Student: The target is LUC7-like (S. cerevisiae), from Bilateria.

Target sequence: SGTSGKSAVKFDDANVCKSFLLGCCPHDLLSSTRMDIGECHKMHDVALRADYEIAAKTKDYFYDVDAMEHLERFLNDCDIRVEQAKRRLRETQEELSEEAAVKANKIHDIAEQIGTKLAKAEKFGEQGDVDESLKLMAEVEELKKQKLSAELEYRTSLPSSSYQQQKLRVCEVCSAFLGIYDNDRRLADHFGGKLHVGFIILRQKLEELRV

Starting minibinder: GFDVSKYSLEDLEIIFHQAFFNAERNPDDPEAVDAFKRIFEAYKKLGLLGQLEKSIRNDAIEMYKRFR

Folding the sequences together gives this model.
């Protein structure tokens, strides 16, 4: 047919990537990132995904079983990288007191909200949805005030000998390194980036498949 | 220079980020600046700059130019 030379192919064909139909193929989600694992050798076709999504409303195809096993192995490898990086950081960075660690985590939580909202605001702006973009930017400005306050509390909890030391942390989602004082552009780049978002999708999908 | 043969790529990534953030926060510290310059030059020679997140890569390049 004029729509595809593959119009005779159905989504249950052995050559069709079932993880792609489920929206969780690592080859697709992580392509062109530093964690790119190469081209998938099975068919990725959005029309077949659409067909599958409709059919799956009324029938269970059990494609989730094979996807779950693949995702578990893949994400376990990422978790190993995270733990190795954490161990290395413990060897090279001064440990925080319990009080300072709590304050650092507060900064990280606010930073994640800022980065996520900035990434969404950029997407809405590109789509011409100016009102939603401006709403998110206003929320970010309020979060930036909270982050500044949290950063000051964190700084005052540090011994003077540790005052200038920049603490790194490892993103538990995608194994990237983050600083505690990252600026807005870095937060948006990380939390809205394909690598981080790709791992979010993979991890969320695995959790869904285990239920 | 920096002897990259002693380190895995994962270790080099940690060293890069530690040196970059430390020099950024302490630009008047000559030891911090020197450590960053050395690892940046090693990263460039190995072709690893492209693996950095875009904002960090851009800032590291600008910071290196400033420090010469």
């Amino acid at each position: 047919s004029g729509t595809s030379g593959k119009s005779a192919v159905k989504f249950d064909d052995a050559n069709v990537c079932k993880s792609f139909l489920l929206g969780c193929c690592p080859h697709d989600l992580l392509s062109s990132t530093r964690m790119d694992i190469g081209e998938c050798h099975k068919m990725h076709d959005v029309a077949l995904r659409a067909d599958y999504e409709i059919a799956a409303k009324t029938k269970d195809y059990f494609y989730d079983v094979d996807a779950m096993e693949h995702l578990e192995r893949f994400l376990n490898d990422c978790d190993i990288r995270v733990e190795q990086a954490k161990r290395r950081l413990r060897e090279t960075q001064e440990e925080l007191s319990e009080e300072a660690a709590v304050k650092a985590n507060k900064i990280h939580d606010i930073a994640e909200q800022i980065g996520t909202k900035l990434a969404k605001a950029e997407k809405f702006g590109e789509q011409g949805d100016v009102d939603e973009s401006l709403k998110l930017m206003a929320e970010v400005e309020e979060l930036k005030k909270q982050k500044l306050s949290a950063e000051l509390e964190y700084r005052t909890s540090l011994p003077s000998s540790s005052y200038q030391q920049q603490k790194l942390r490892v993103c538990e989602v995608c194994s990237a390194f983050l600083g505690i004082y990252d600026n807005d552009r870095r937060l948006a780049d990380h939390f809205g980036g394909k690598l981080h978002v790709g791992f979010i999708i993979l991890r969320q999908k695995l959790e869904e498949l285990r239920v | 220079g920096f002897d990259v043969s002693k380190y895995s790529l994962e270790d080099l990534e940690i060293i890069f980020h530690q040196a970059f953030f430390n020099a950024e926060r302490n630009p008047d510290d000559p030891e911090a600046v020197d450590a960053f310059k050395r690892i940046f030059e090693a990263y460039k020679k190995l072709g690893l700059l492209g693996q950095l997140e875009k904002s960090i890569r851009n800032d590291a390049i600008e910071m290196y130019k400033r420090f010469r």

Tutor: Every structure and every effect on binding here is a computed prediction, not a measurement.

Student: Does the binder mutant Asp59→Asn bind less or more avidly than the starting design, our first template?

Tutor: Less avidly, by prediction. Asp59, on helix 3, forms salt bridges with target Arg185 and Arg186, while neutral Asn only grazes Arg186. Losing those bridges with little in their place probably explains the drop.

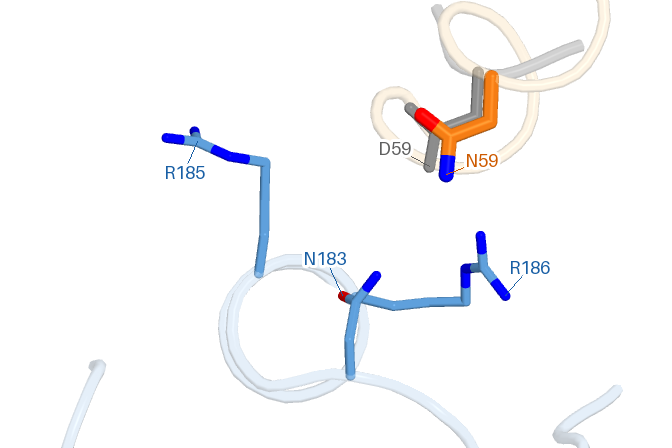
Binder Asp59→Asn by target Arg185 and Arg186, with the old side chain gray, the new one orange and target residues blue. The close-ups each come from a single predicted structure, whose polar contacts are dashed; the discussion ignores those that don't recur across predictions.

Student: Does Ser55→Asp gain or lose affinity?

Tutor: It loses predicted affinity. Ser55, on helix 3, hydrogen-bonds to target Asp189 and rests against Arg186. Asp keeps only a contact with Asp189, and the two negative charges likely repel.

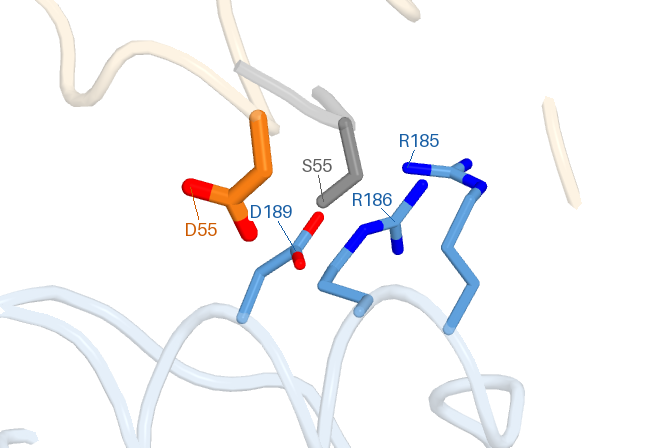
Binder Ser55→Asp by target Arg185, Arg186 and Asp189.

Student: In what direction, if any, would Glu24→Gln with Glu53→Met move binding?

Tutor: Sharply downward, in the prediction. In the template, Glu24 on helix 1 pairs with target Arg186, and loop residue Glu53 hydrogen-bonds to target His190. The mutant cannot be placed reliably on the target, so there are no new contacts to interpret.

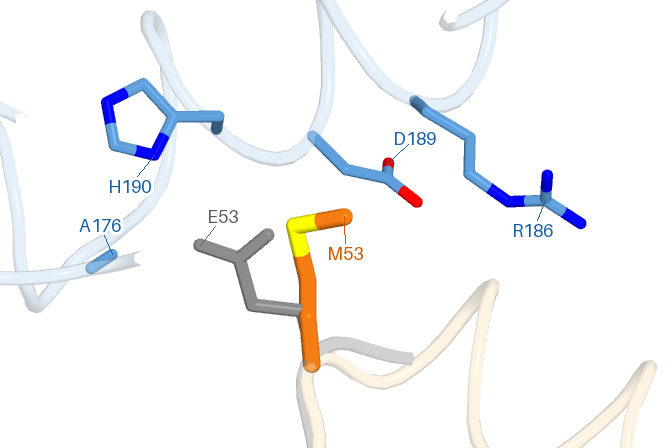
Binder Glu53→Met by target Asp189 and His190.

Student: Does binding get worse or better with Glu24→Gln alone?

Tutor: Worse, as modelled. The salt bridge to target Arg186 becomes a hydrogen bond, suggesting that the charge matters. The drop is smaller than the double mutant's, so Glu53→Met probably contributes there.

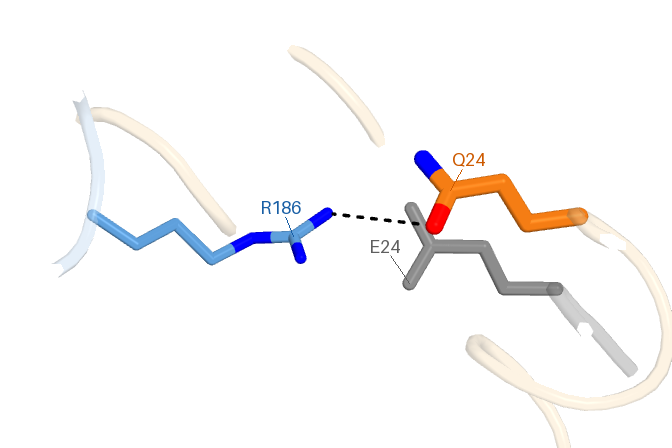
Binder Glu24→Gln by target Arg186.

Student: Is Ser55→Tyr worse at binding than the template?

Tutor: No, it is predicted to be equivalent. Tyr gives up the hydrogen bonds to target Asp189, but reaches Ala176 and His190 and bonds to the backbone of Phe177. The trade seems even, and the template keeps Ser.

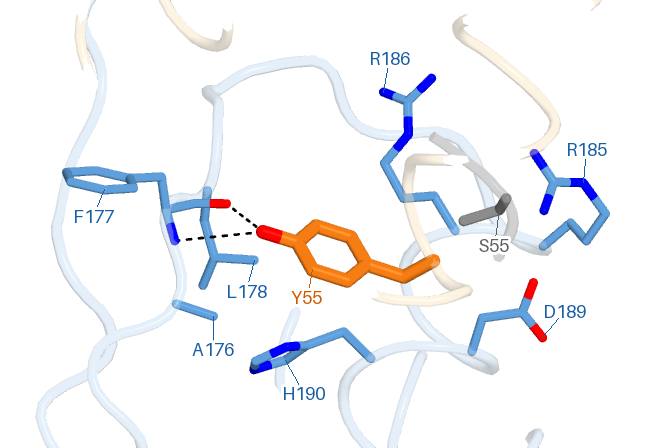
Binder Ser55→Tyr by target Ala176, Phe177, Asp189 and His190.

Student: Is Gln18→Asn tolerated without loss of affinity?

Tutor: No, predicted affinity is lost. Gln18, on helix 1, lies against target Leu89 and Leu168 and hydrogen-bonds to Thr92. Asn retains only Leu168, probably because it is one carbon too short.

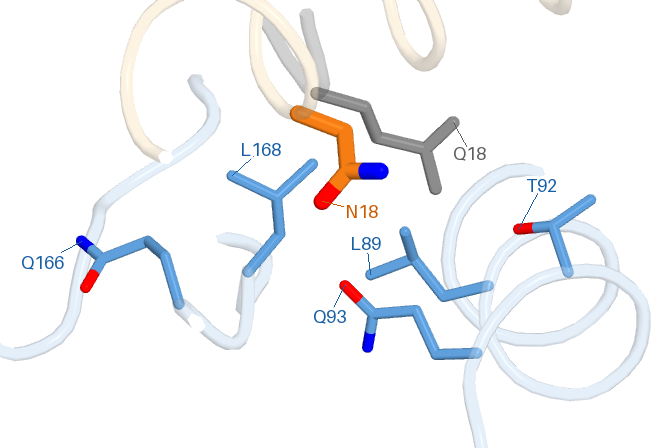
Binder Gln18→Asn by target Leu89, Thr92 and Leu168.

Student: Does Arg25→Ile bind less or more avidly than the template?

Tutor: More avidly, by prediction. Arg25, on helix 1, touches target Tyr181 but sits near the target's positive Arg155. Ile keeps Tyr181, adds target Gln165 and presumably relieves the repulsion. This mutant becomes the template.

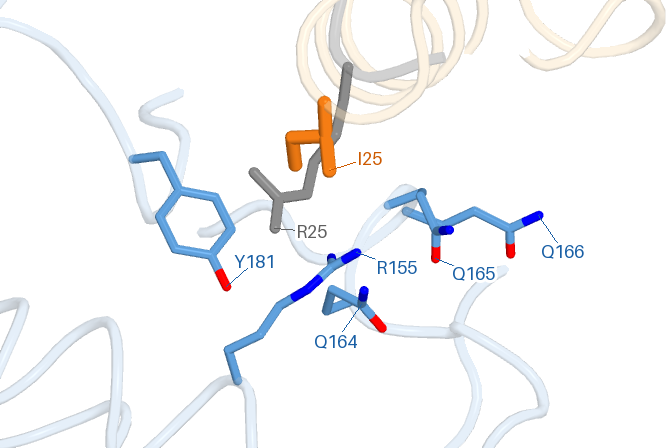
Binder Arg25→Ile by target Arg155, Gln165 and Tyr181.

Student: Tell me whether Glu13→Gln with Ile14→Pro gains or loses affinity.

Tutor: It loses computed affinity. Both helix 1 positions still meet target Phe177, but Pro lacks Ile's contact with target Leu89. Proline also tends to disrupt helices, which makes it a suspect, though neither mutation is tested alone.

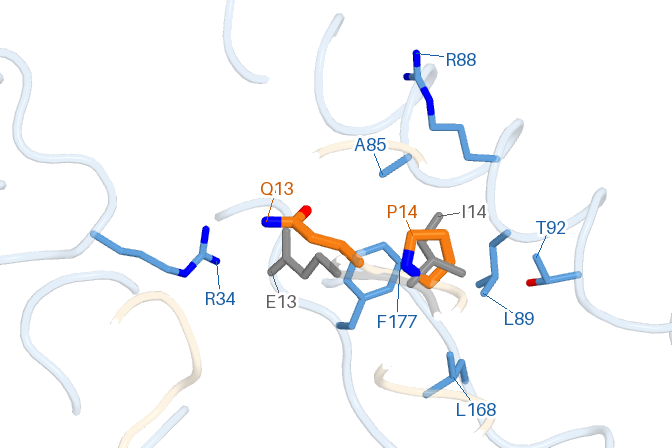
Binder Glu13→Gln and Ile14→Pro by target Arg88, Leu89 and Phe177.

Student: Which way, if any, would Phe20→Trp with Asn26→His move binding?

Tutor: Downward, as modelled. On helix 1, Trp leans on target Arg186 just as Phe does, and His in the loop gains target Gln164. Elsewhere, binder Lys54 loses its backbone hydrogen bond to target Asp189. These contacts do not clearly implicate either mutation.

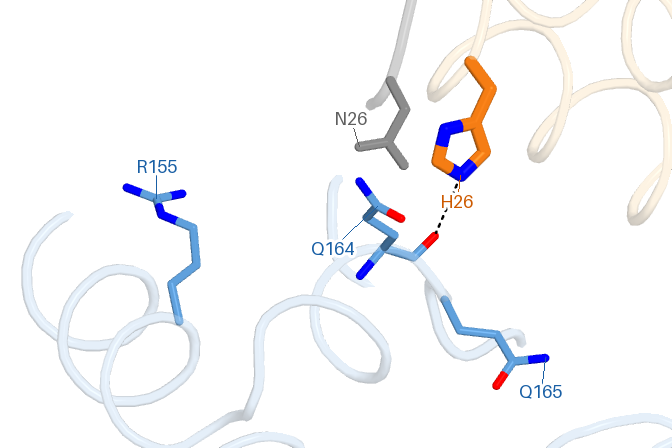
Binder Asn26→His by target Arg155, Gln164 and Gln165.

Student: Does binding get worse or better with Phe21→Asp and Asn22→His?

Tutor: Most likely neither, the prediction says, so the template stands. Phe21, on helix 1, covers target Leu168 and Gly179, whereas Asp hardly reaches Leu168. His22 swaps Asn's faint contact with target Gln166 for a firmer one with Tyr163, which may compensate.

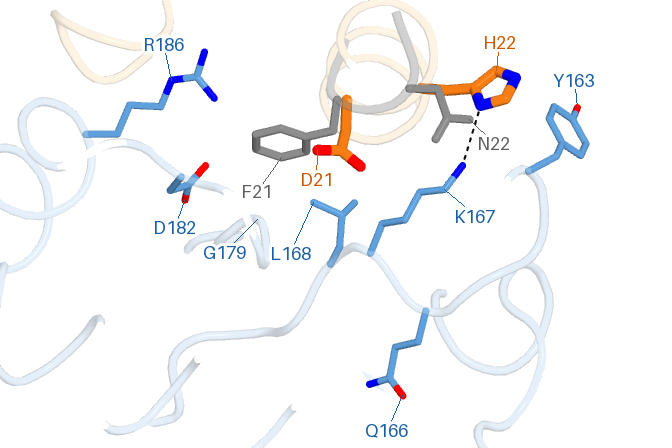
Binder Phe21→Asp and Asn22→His by target Tyr163, Leu168 and Gly179.

Student: Is Asp59→Tyr worse at binding than the template?

Tutor: No, it is computed to be equivalent, and Asp stays. Tyr forfeits the salt bridges but lies along target Arg185 and Arg186 and hydrogen-bonds to Asp189. Unlike Asn, it appears to replace what it removes.

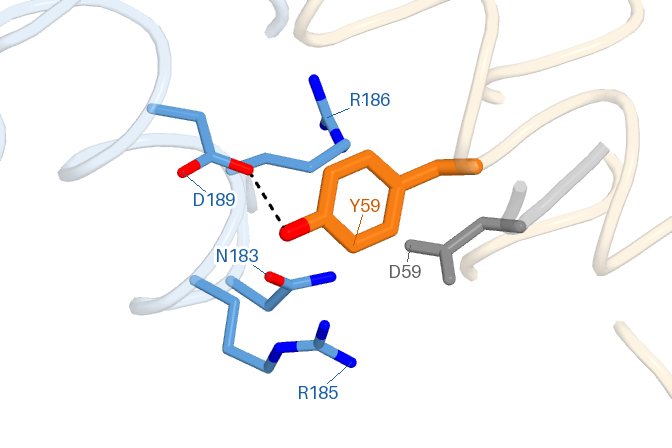
Binder Asp59→Tyr by target Arg185, Arg186 and Asp189.

Student: Is His17→Glu tolerated without loss of affinity?

Tutor: No, modelled affinity falls. From helix 1, both side chains touch target Leu168 and Phe177, so the contacts alone do not explain it. A negative charge may be costly against that hydrophobic patch.

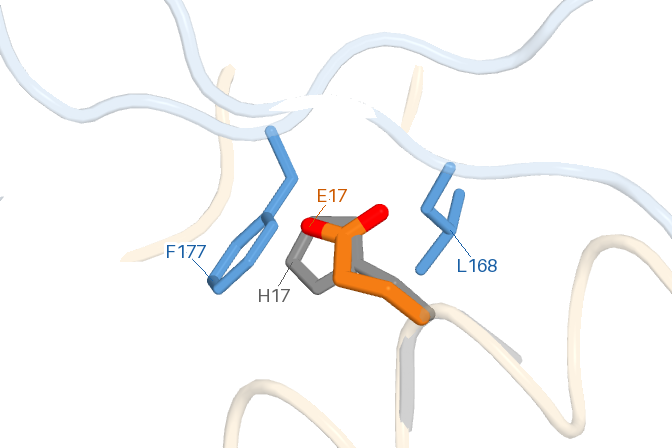
Binder His17→Glu by target Leu168 and Phe177.

Student: Does Ile14→Leu with His17→Asn bind less or more avidly?

Tutor: Equally avidly, by prediction, and neither mutation is kept. Leu preserves Ile's contacts with target Arg88, Leu89 and Phe177. Asn holds target Phe177 but loses Leu168, hinting that Glu's problem at this position is its charge.

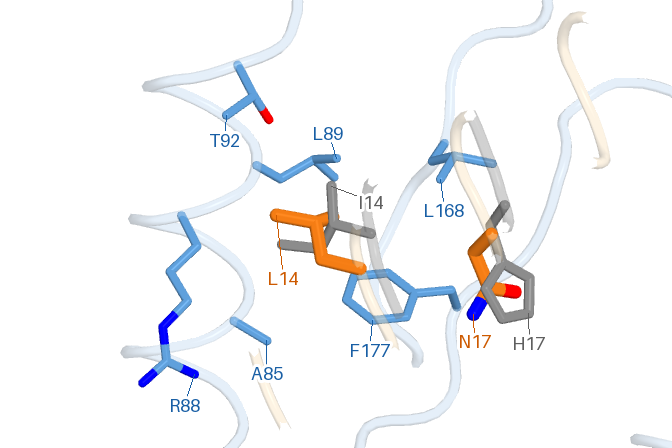
Binder Ile14→Leu and His17→Asn by target Arg88, Leu89, Leu168 and Phe177.

Student: Does Asp11→Glu gain or lose affinity?

Tutor: Neither; predicted affinity is about unchanged, and the template stands. Either acid on helix 1 forms a salt bridge with target Arg88. The longer Glu also nestles against it, but binder Ile14 and His17 lose touch with target Leu89 and Leu168, respectively.

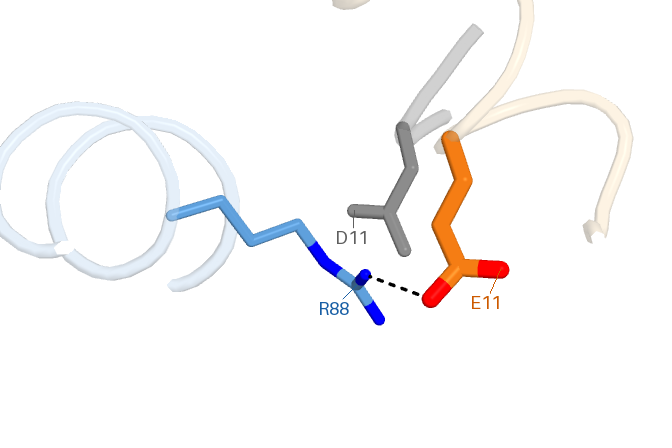
Binder Asp11→Glu by target Arg88.

Student: In what direction, if any, would Ile56→Leu move binding?

Tutor: Upward, in the prediction, so Leu joins the template. Both isomers sit against target Arg186 from helix 3, and binder Ser55 even loses a hydrogen bond to target Asp189. The contacts leave this gain unexplained.

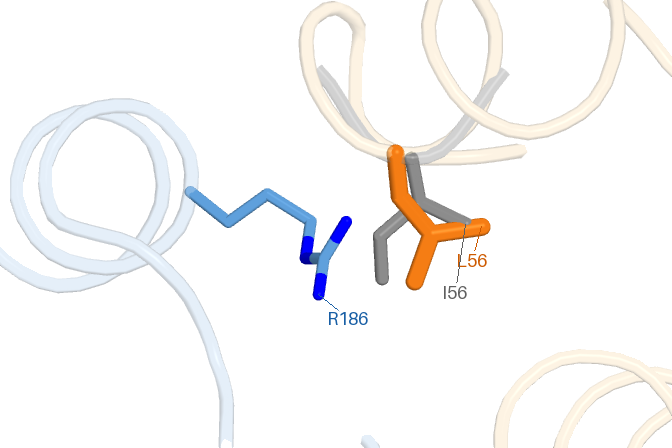
Binder Ile56→Leu by target Arg186.

Student: Does binding get worse or better with Phe21→Tyr and Lys44→Glu?

Tutor: Better, as modelled, and both enter the template. Tyr keeps the ring's contacts with target Gln166, Leu168, Gly179 and Asp182, and adds hydrogen bonds to Asp182 and the Gly179 backbone. Binder position 44, on helix 2, has no lasting target contact either way. Tyr is the likelier cause, but no mutant separates them.

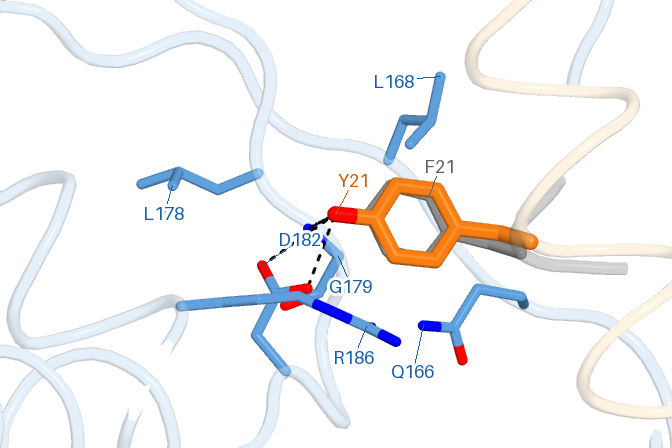
Binder Phe21→Tyr by target Gln166, Leu168, Gly179 and Asp182.

Student: Is Ile25→His worse at binding than the template?

Tutor: No, it is predicted to be equivalent, and Ile stays. Ile now touches target Gln164, Gln166 and Tyr181, while His meets only Gln166. Avoiding Arg's positive charge may therefore matter more here than the exact packing.

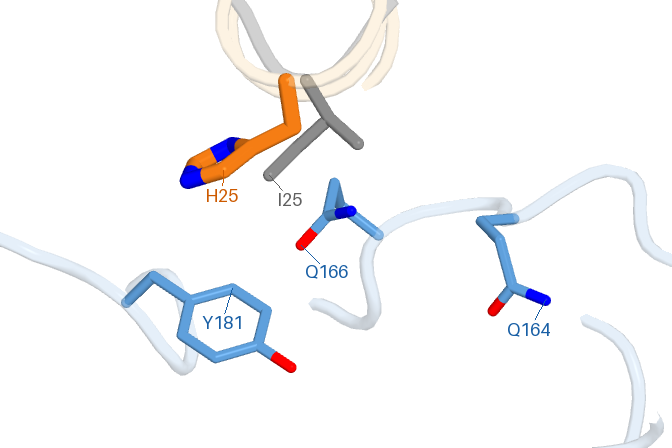
Binder Ile25→His by target Gln164, Gln166 and Tyr181.

Student: Which design is best overall?

Tutor: The template carrying Phe21→Tyr, Arg25→Ile, Lys44→Glu and Ile56→Leu. It is predicted to bind far better than the start, with a confidently modelled interface.

Final sequence: GFDVSKYSLEDLEIIFHQAFYNAEINPDDPEAVDAFKRIFEAYEKLGLLGQLEKSLRNDAIEMYKRFR

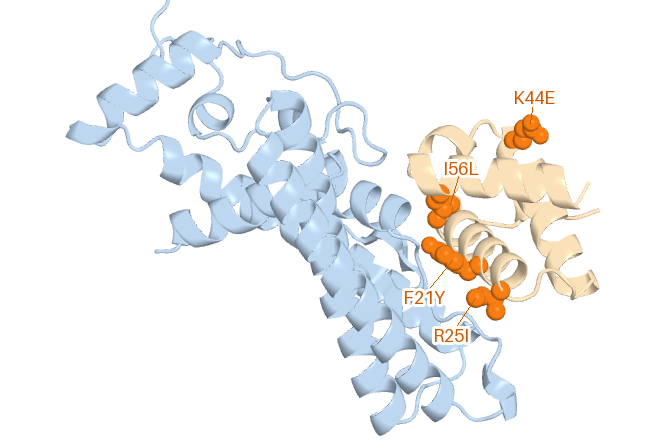
The final complex, with the target pale blue, the binder pale orange and side chains that differ from the start as orange spheres.

Student: What does this target want from a binder?

Tutor: The predictions favor an unbroken helix 1 presenting uncharged side chains to target Leu168 and Phe177. That means Ile or perhaps Leu at binder position 14, His at 17, and Gln at 18, long enough to reach target Thr92. Binder position 21 appears well served by Tyr, which both packs and hydrogen-bonds, and 25 by a neutral residue.

Around target Arg186, they favor binder Phe20, negatively charged Glu24, Leu56, and either Asp or a well-packed Tyr at 59. Binder position 55 takes Ser or Tyr, both able to hydrogen-bond, and 11 takes either acid opposite target Arg88.

They disfavor acids at binder positions 17 and 55, Arg at 25, a shorter amide at 18, and amides replacing the acids at 24 and 59. Pro14 and Met53 also look risky, though each appears only alongside another mutation.